Student: The target is the chemoreceptor zinc-binding domain-containing protein from Guyparkeria.

Target sequence: MSASSQTLPDSFDYQAFIDGFEEVTYWHFDWYSRIMAVLLYNTPRPTLSEHECRFGRFLESHGAPPGRQGEFDKVHQLHVKMHKAADTLITSAEGGEQAEREAFDEFVELQSLFLATCFNLMRDAYSDSCELAQRQGMTPTI

Starting minibinder: GLFSDVLIVLIASIYLDVIKASGNSKKQKEFEKRLEEIVKEVKEKYPDDDNEQIKVLDKRGAKLLYDIVRSN

Predicted complex (target, then binder):
């Protein structure tokens, strides 16, 4: 085995991940509010591409916190679903149709689940960083 | 708890930004009043469940927004 393949990833920068994830989550909520404004008031739309979104680019350029790949993948899946749902809703609105109540409620349901999943990932990453620092006799960086 | 209080403020601010885009001060004031009532109810009903507070507030806030905007 190579020396690098057996070492634990003790260099994962929890502070950089949590700070960056929090920042891009804030911008994604701004995006969500703009989608809602399009649906309700026909304001100019934001980008609908998850790859052009700051949140999406963060997910594509960063790895999950150790042991948290499942939560990270779920955040990614929900993010993609939100952009697809927004694209569908915006396309219908541009065709002159108001969003049906059921479709609006489904989009809100996705947002609520996405929000909770993002919060849980940040909280779990923070808790992990505190446990790691305690085991190493260090003060947590966050 | 403290984390839920921060997210409650964030959720409220998101929907307040949306209603402000309407330019309708009467609907905005109605939304603000009823949203404050929802926040109180959610905190009272789920005092020890931060995730439930957040999820219920988000869903009820969005539903209220839709109803107020689509009223005449």

Tutor: Every structure and outcome here is a computed prediction, with no laboratory measurement behind it.

Student: Would a binder with N51A and D67S be preferred over the starting sequence?

Tutor: Yes, it is predicted to bind better and becomes the parent sequence. In the binder's third helix, Asn51 only grazes the target, whereas Ala51 rests against target Phe119, plausibly a better partner for a methyl group than for an amide. Ser67 gives up a salt bridge to target Arg101. This trial cannot separate the two effects.

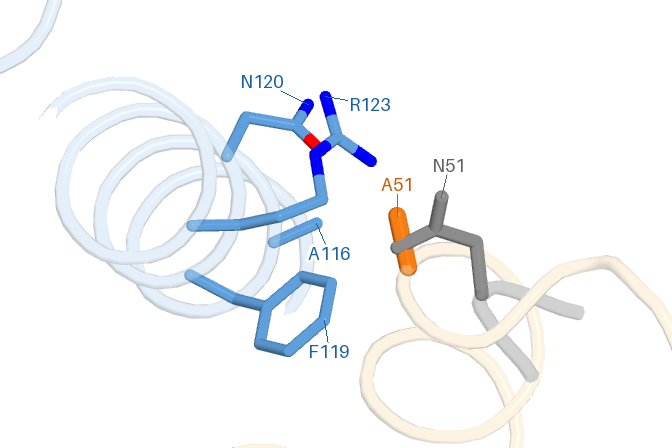
N51A near target Phe119, with the old side chain gray, the new one orange and target residues blue. The close-ups each come from a single predicted structure, whose polar contacts are dashed; the text goes by what most predictions agree on, which may be fewer bonds.

Student: Do F3Y and I11M weaken the interaction?

Tutor: Yes, in the prediction, so both are dropped. In the binder's first helix, Phe3 touches target Ile18, Phe119 and Tyr126, while Tyr3 keeps only Phe119. Ile11 lies against target Phe29 and Leu115, but flexible Met11 finds no stable partner. Either loss of hydrophobic contact could be responsible.

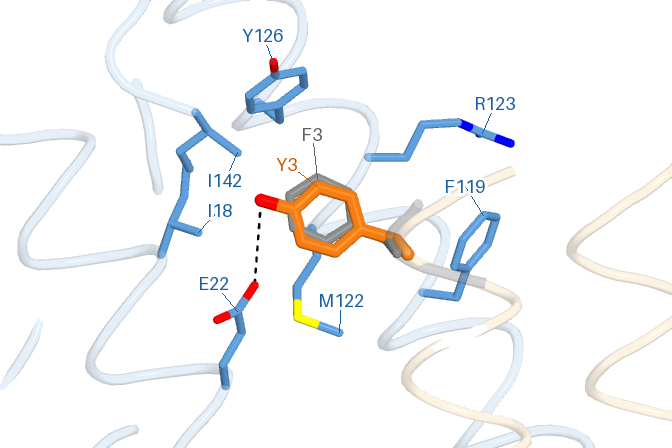
F3Y with target Ile18, Phe119 and Tyr126.

Student: With K63T and R70Q, does it bind more or less avidly?

Tutor: About equally, by prediction, so the parent sequence stays. Binder Thr63 loses lysine's salt bridge to target Glu109. Binder Gln70 hydrogen-bonds to target Gln98, where arginine bonded to the backbone of target Leu39. Those original links seem dispensable, though hydrogen bonds gained elsewhere may compensate.

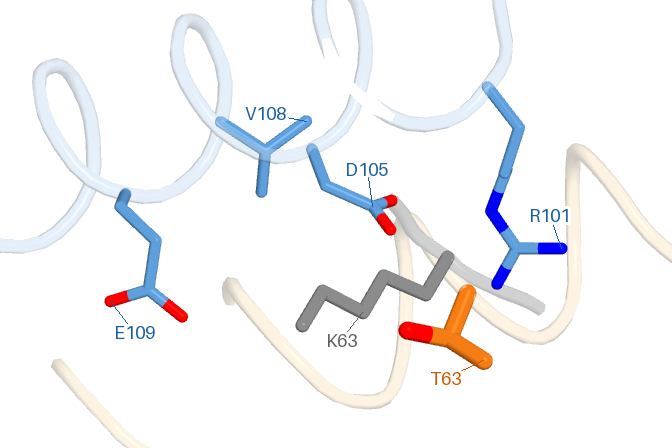
K63T with target Arg101, Asp105 and Glu109.

Student: How would binding shift with I54V?

Tutor: It would likely weaken sharply, so Ile54 stays. This third-helix residue spans target Leu115 and Phe119. Valine, one carbon shorter, reaches only Leu115, and binder Phe3 also loses target Ile18. The extra carbon apparently helps fill this hydrophobic patch.

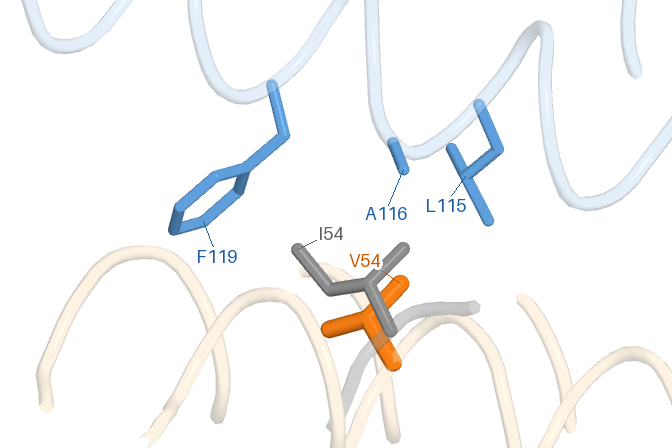
I54V with target Leu115, Ala116 and Phe119.

Student: Do F3Y and I54V together weaken or strengthen the grip?

Tutor: They weaken the modelled grip and are discarded. Binder Tyr3 again holds only target Phe119, and binder Val54 only target Leu115. The drop is smaller than with I54V alone, which the contacts do not explain.

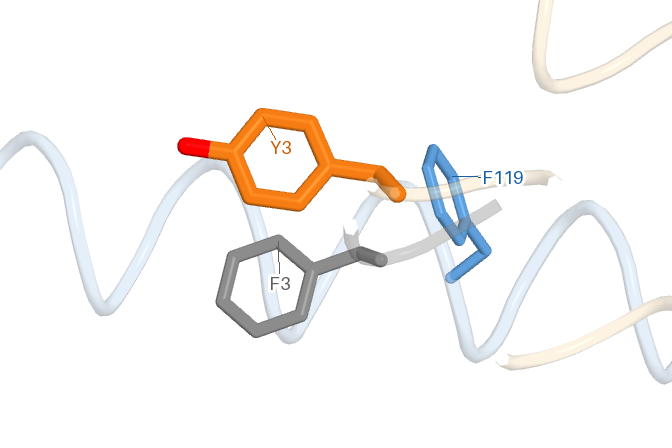
F3Y near target Phe119, with the old binder laid onto the new pose.

Student: Would the A62G variant be preferred?

Tutor: No, the parent sequence is predicted to bind far better and is retained. Binder Ala62 sits against target Val108; with glycine, the binder cannot be placed reliably. Glycine removes the methyl group and tends to destabilize helices, and either could matter.

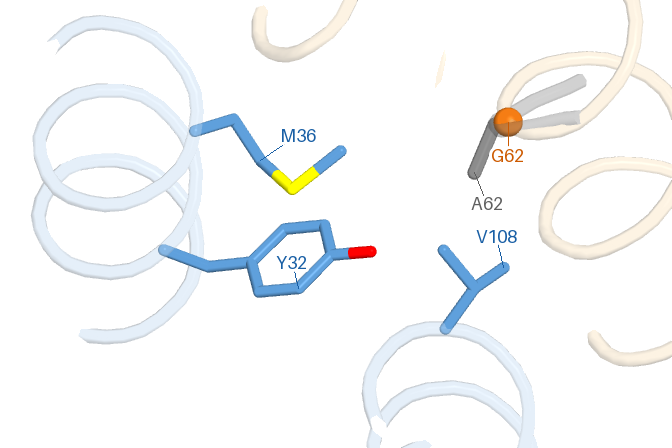
A62G with target Tyr32, Met36 and Val108.

Student: Do K55Y and L65I weaken the interaction?

Tutor: No, predicted binding is essentially unaffected, and neither is kept. Binder Lys55 touches target Ser112; tyrosine adds Leu113 and a hydrogen bond to Glu109. Meanwhile, binder Ile65 keeps target Met36 but loses leucine's contact with Leu40. Gains and losses may cancel.

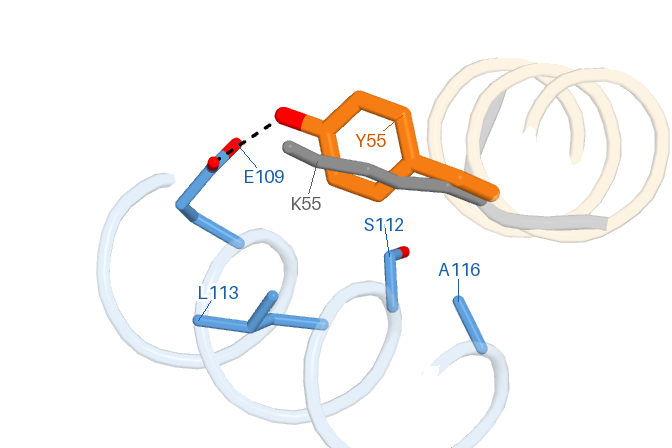
K55Y with target Glu109, Ser112 and Leu113.

Student: Do L10Q and R70N make it bind more or less avidly?

Tutor: More avidly, in the prediction, and both enter the parent sequence. Binder Gln10 keeps target Phe29 but loses leucine's contact with Tyr26, and binder Asn70 lets go of target Leu39 and Gln98. Those losses do not explain a gain. Hydrogen bonds appear from binder Tyr15 to target Tyr32 and binder Asp58 to target Ser112, but they also appeared in trials that brought no benefit.

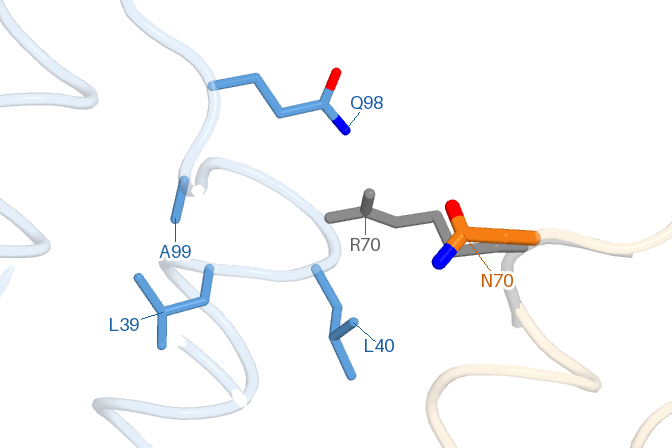
R70N with target Leu39, Leu40 and Gln98.

Student: How would binding shift with D58N?

Tutor: It would probably strengthen, and Asn58 is carried forward. Midway along the binder's third helix, both residues hydrogen-bond to target Ser112, but asparagine bonds to the backbone of target Val108 in place of that of Ser112. Its amide can donate a hydrogen bond to a backbone carbonyl, which charged aspartate cannot. Removing a negative charge near target Glu109 may also help.

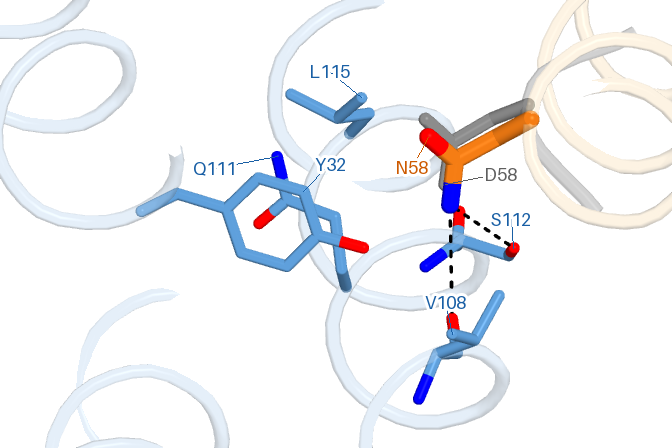
D58N with target Val108, Ser112 and Leu115.

Student: Do S4K and E52M weaken or strengthen the grip?

Tutor: Neither; the computed grip is much the same, so the parent sequence stands. Binder residue 4 touches target Phe119 as serine or lysine, and binder residue 52 has no lasting contact as glutamate or methionine. Both positions seem tolerant.

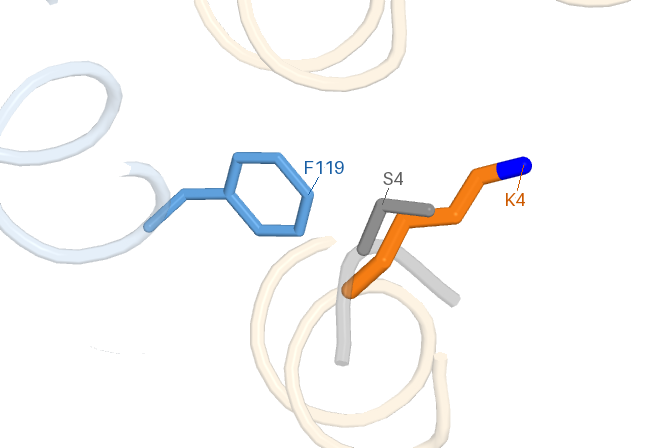
S4K beside target Phe119.

Student: Would a variant with K55F and V69A be preferred?

Tutor: No, neither sequence is predicted to bind better, so nothing changes. Binder Phe55 keeps target Ser112 and trades Ala116 for Glu109 and Leu113. Binder Ala69 touches target Leu40 and Tyr41, as valine does. Again, a ring at 55 brings no evident advantage.

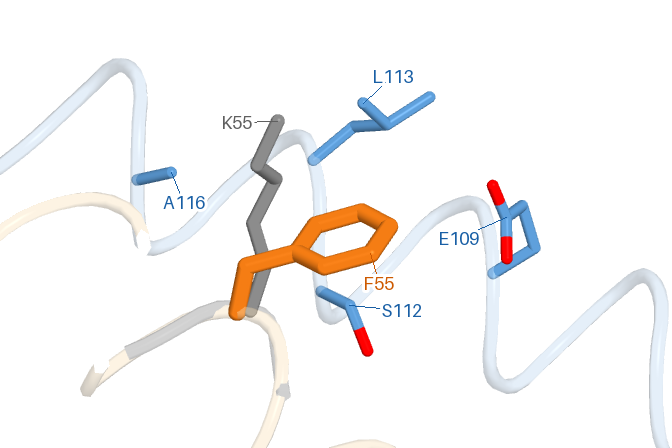
K55F with target Glu109, Ser112, Leu113 and Ala116.

Student: Does S67D weaken the interaction?

Tutor: No, the modelled interaction is essentially unaffected, and Ser67 stays. Aspartate restores the salt bridge to target Arg101, where serine has no regular partner. Competition from water may leave that bridge worth little. This suggests N51A drove the first trial's gain, although the surrounding sequence has since changed.

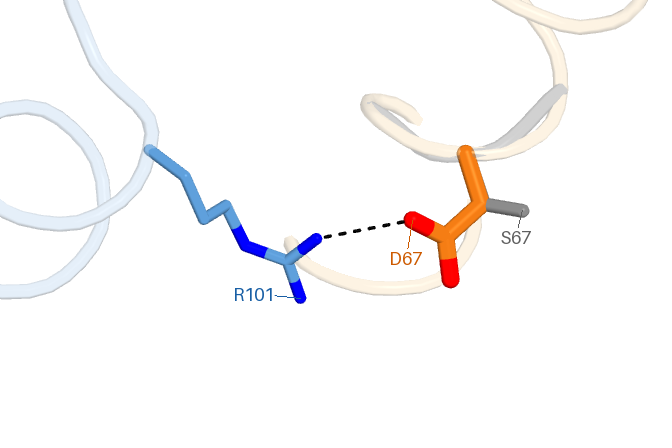
S67D beside target Arg101.

Student: With Y15R and L65V, does it bind more or less avidly?

Tutor: Much less avidly, by prediction, so both are rejected. Binder Arg15 still hydrogen-bonds to target Tyr32 but loses tyrosine's packing against it. Binder Val65 only brushes target Met36 and Leu40, whereas leucine sits firmly against Leu40. Lost packing is the likely cause, though the blame cannot be divided.

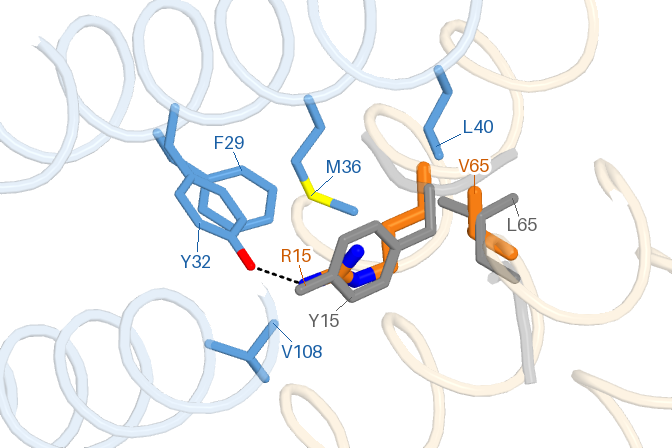
Y15R and L65V with target Tyr32, Met36 and Leu40.

Student: How would binding shift with K63A and S67D?

Tutor: It would probably not shift, and the parent sequence remains. Binder residue 63 hardly reaches target Arg101 as lysine or alanine, while binder Asp67 regains its salt bridge there. Charge pairing at this spot again appears to matter little.

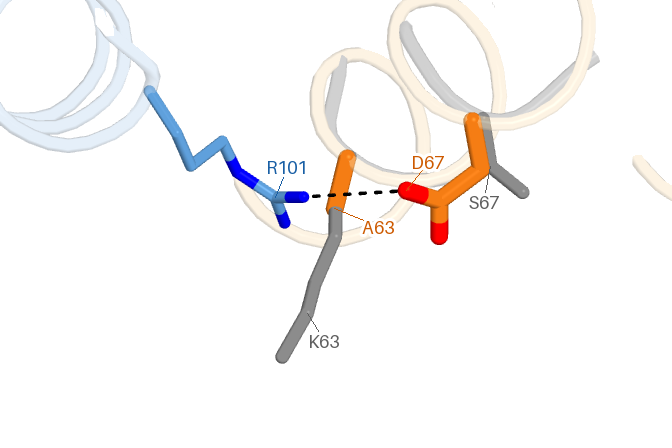
K63A and S67D near target Arg101.

Student: Do V6F and E32K weaken or strengthen the grip?

Tutor: Neither, in the prediction, so they are left out. Binder Phe6 reaches target Glu22, Thr25 and Tyr26, which valine does not, but binder Phe3 loses target Ile18, Arg123 and Tyr126, perhaps offsetting that. Residue 32, in the binder's second helix, makes no lasting contact with either charge.

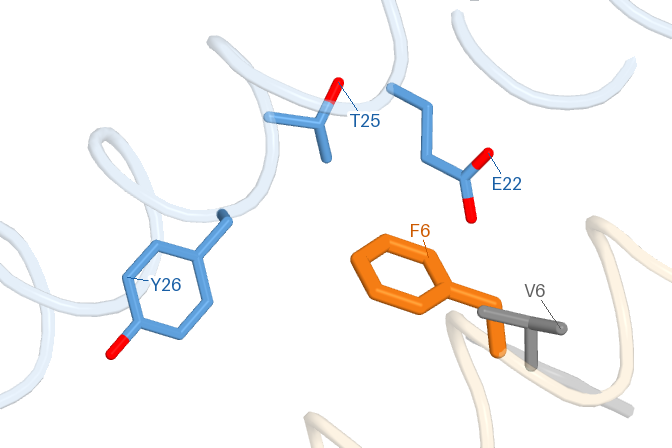
V6F with target Glu22, Thr25 and Tyr26.

Student: Would a variant with Y15N and I54V be preferred?

Tutor: No, the parent sequence is predicted to bind far better. Binder Asn15 loses both the hydrogen bond and the packing with target Tyr32, and binder Val54 again misses target Phe119. I54V alone was already very costly, so the share of Y15N is uncertain.

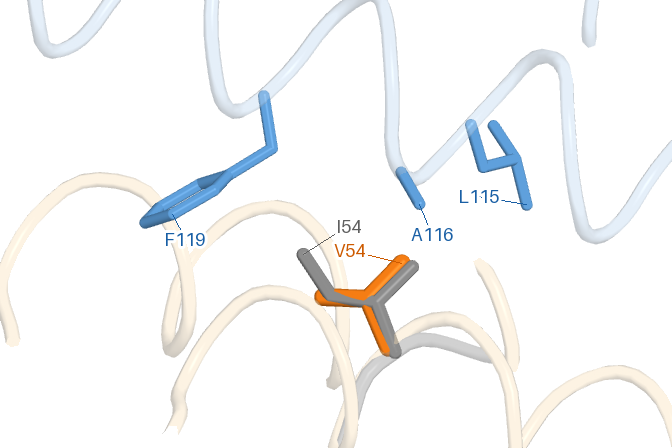
I54V with target Leu115, Ala116 and Phe119.

Student: Which design is best overall?

Tutor: The one carrying L10Q, N51A, D58N, D67S and R70N. It is predicted to bind far better than the start, with a confidently modelled interface.

Final sequence: GLFSDVLIVQIASIYLDVIKASGNSKKQKEFEKRLEEIVKEVKEKYPDDDAEQIKVLNKRGAKLLYSIVNSN

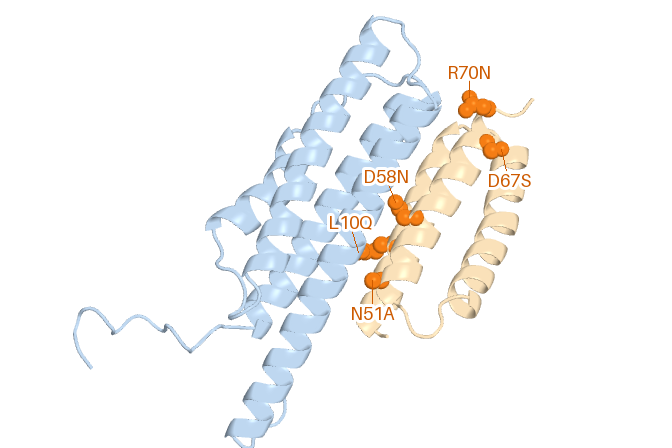
The final complex, with the target pale blue, the binder pale orange and side chains that differ from the start as orange spheres.

Student: What does this target want from a binder?

Tutor: The predictions favor close hydrophobic packing from the binder's first and third helices. Around target Phe119 and Leu115, they favor Ile54 and, less certainly, Phe3, Ile11 and a small Ala51. Binder Ala62 suits target Val108, and a neutral amide at binder position 58 suits that residue's backbone and Ser112. Binder Tyr15 against target Tyr32 and binder Leu65 against target Leu40 look worth keeping, though neither is changed alone.

They disfavor valine at binder position 54 and glycine at 62, and probably shrinking 15 or 65. Extra rings at 6 or 55 and a salt bridge to target Arg101 bring no predicted gain.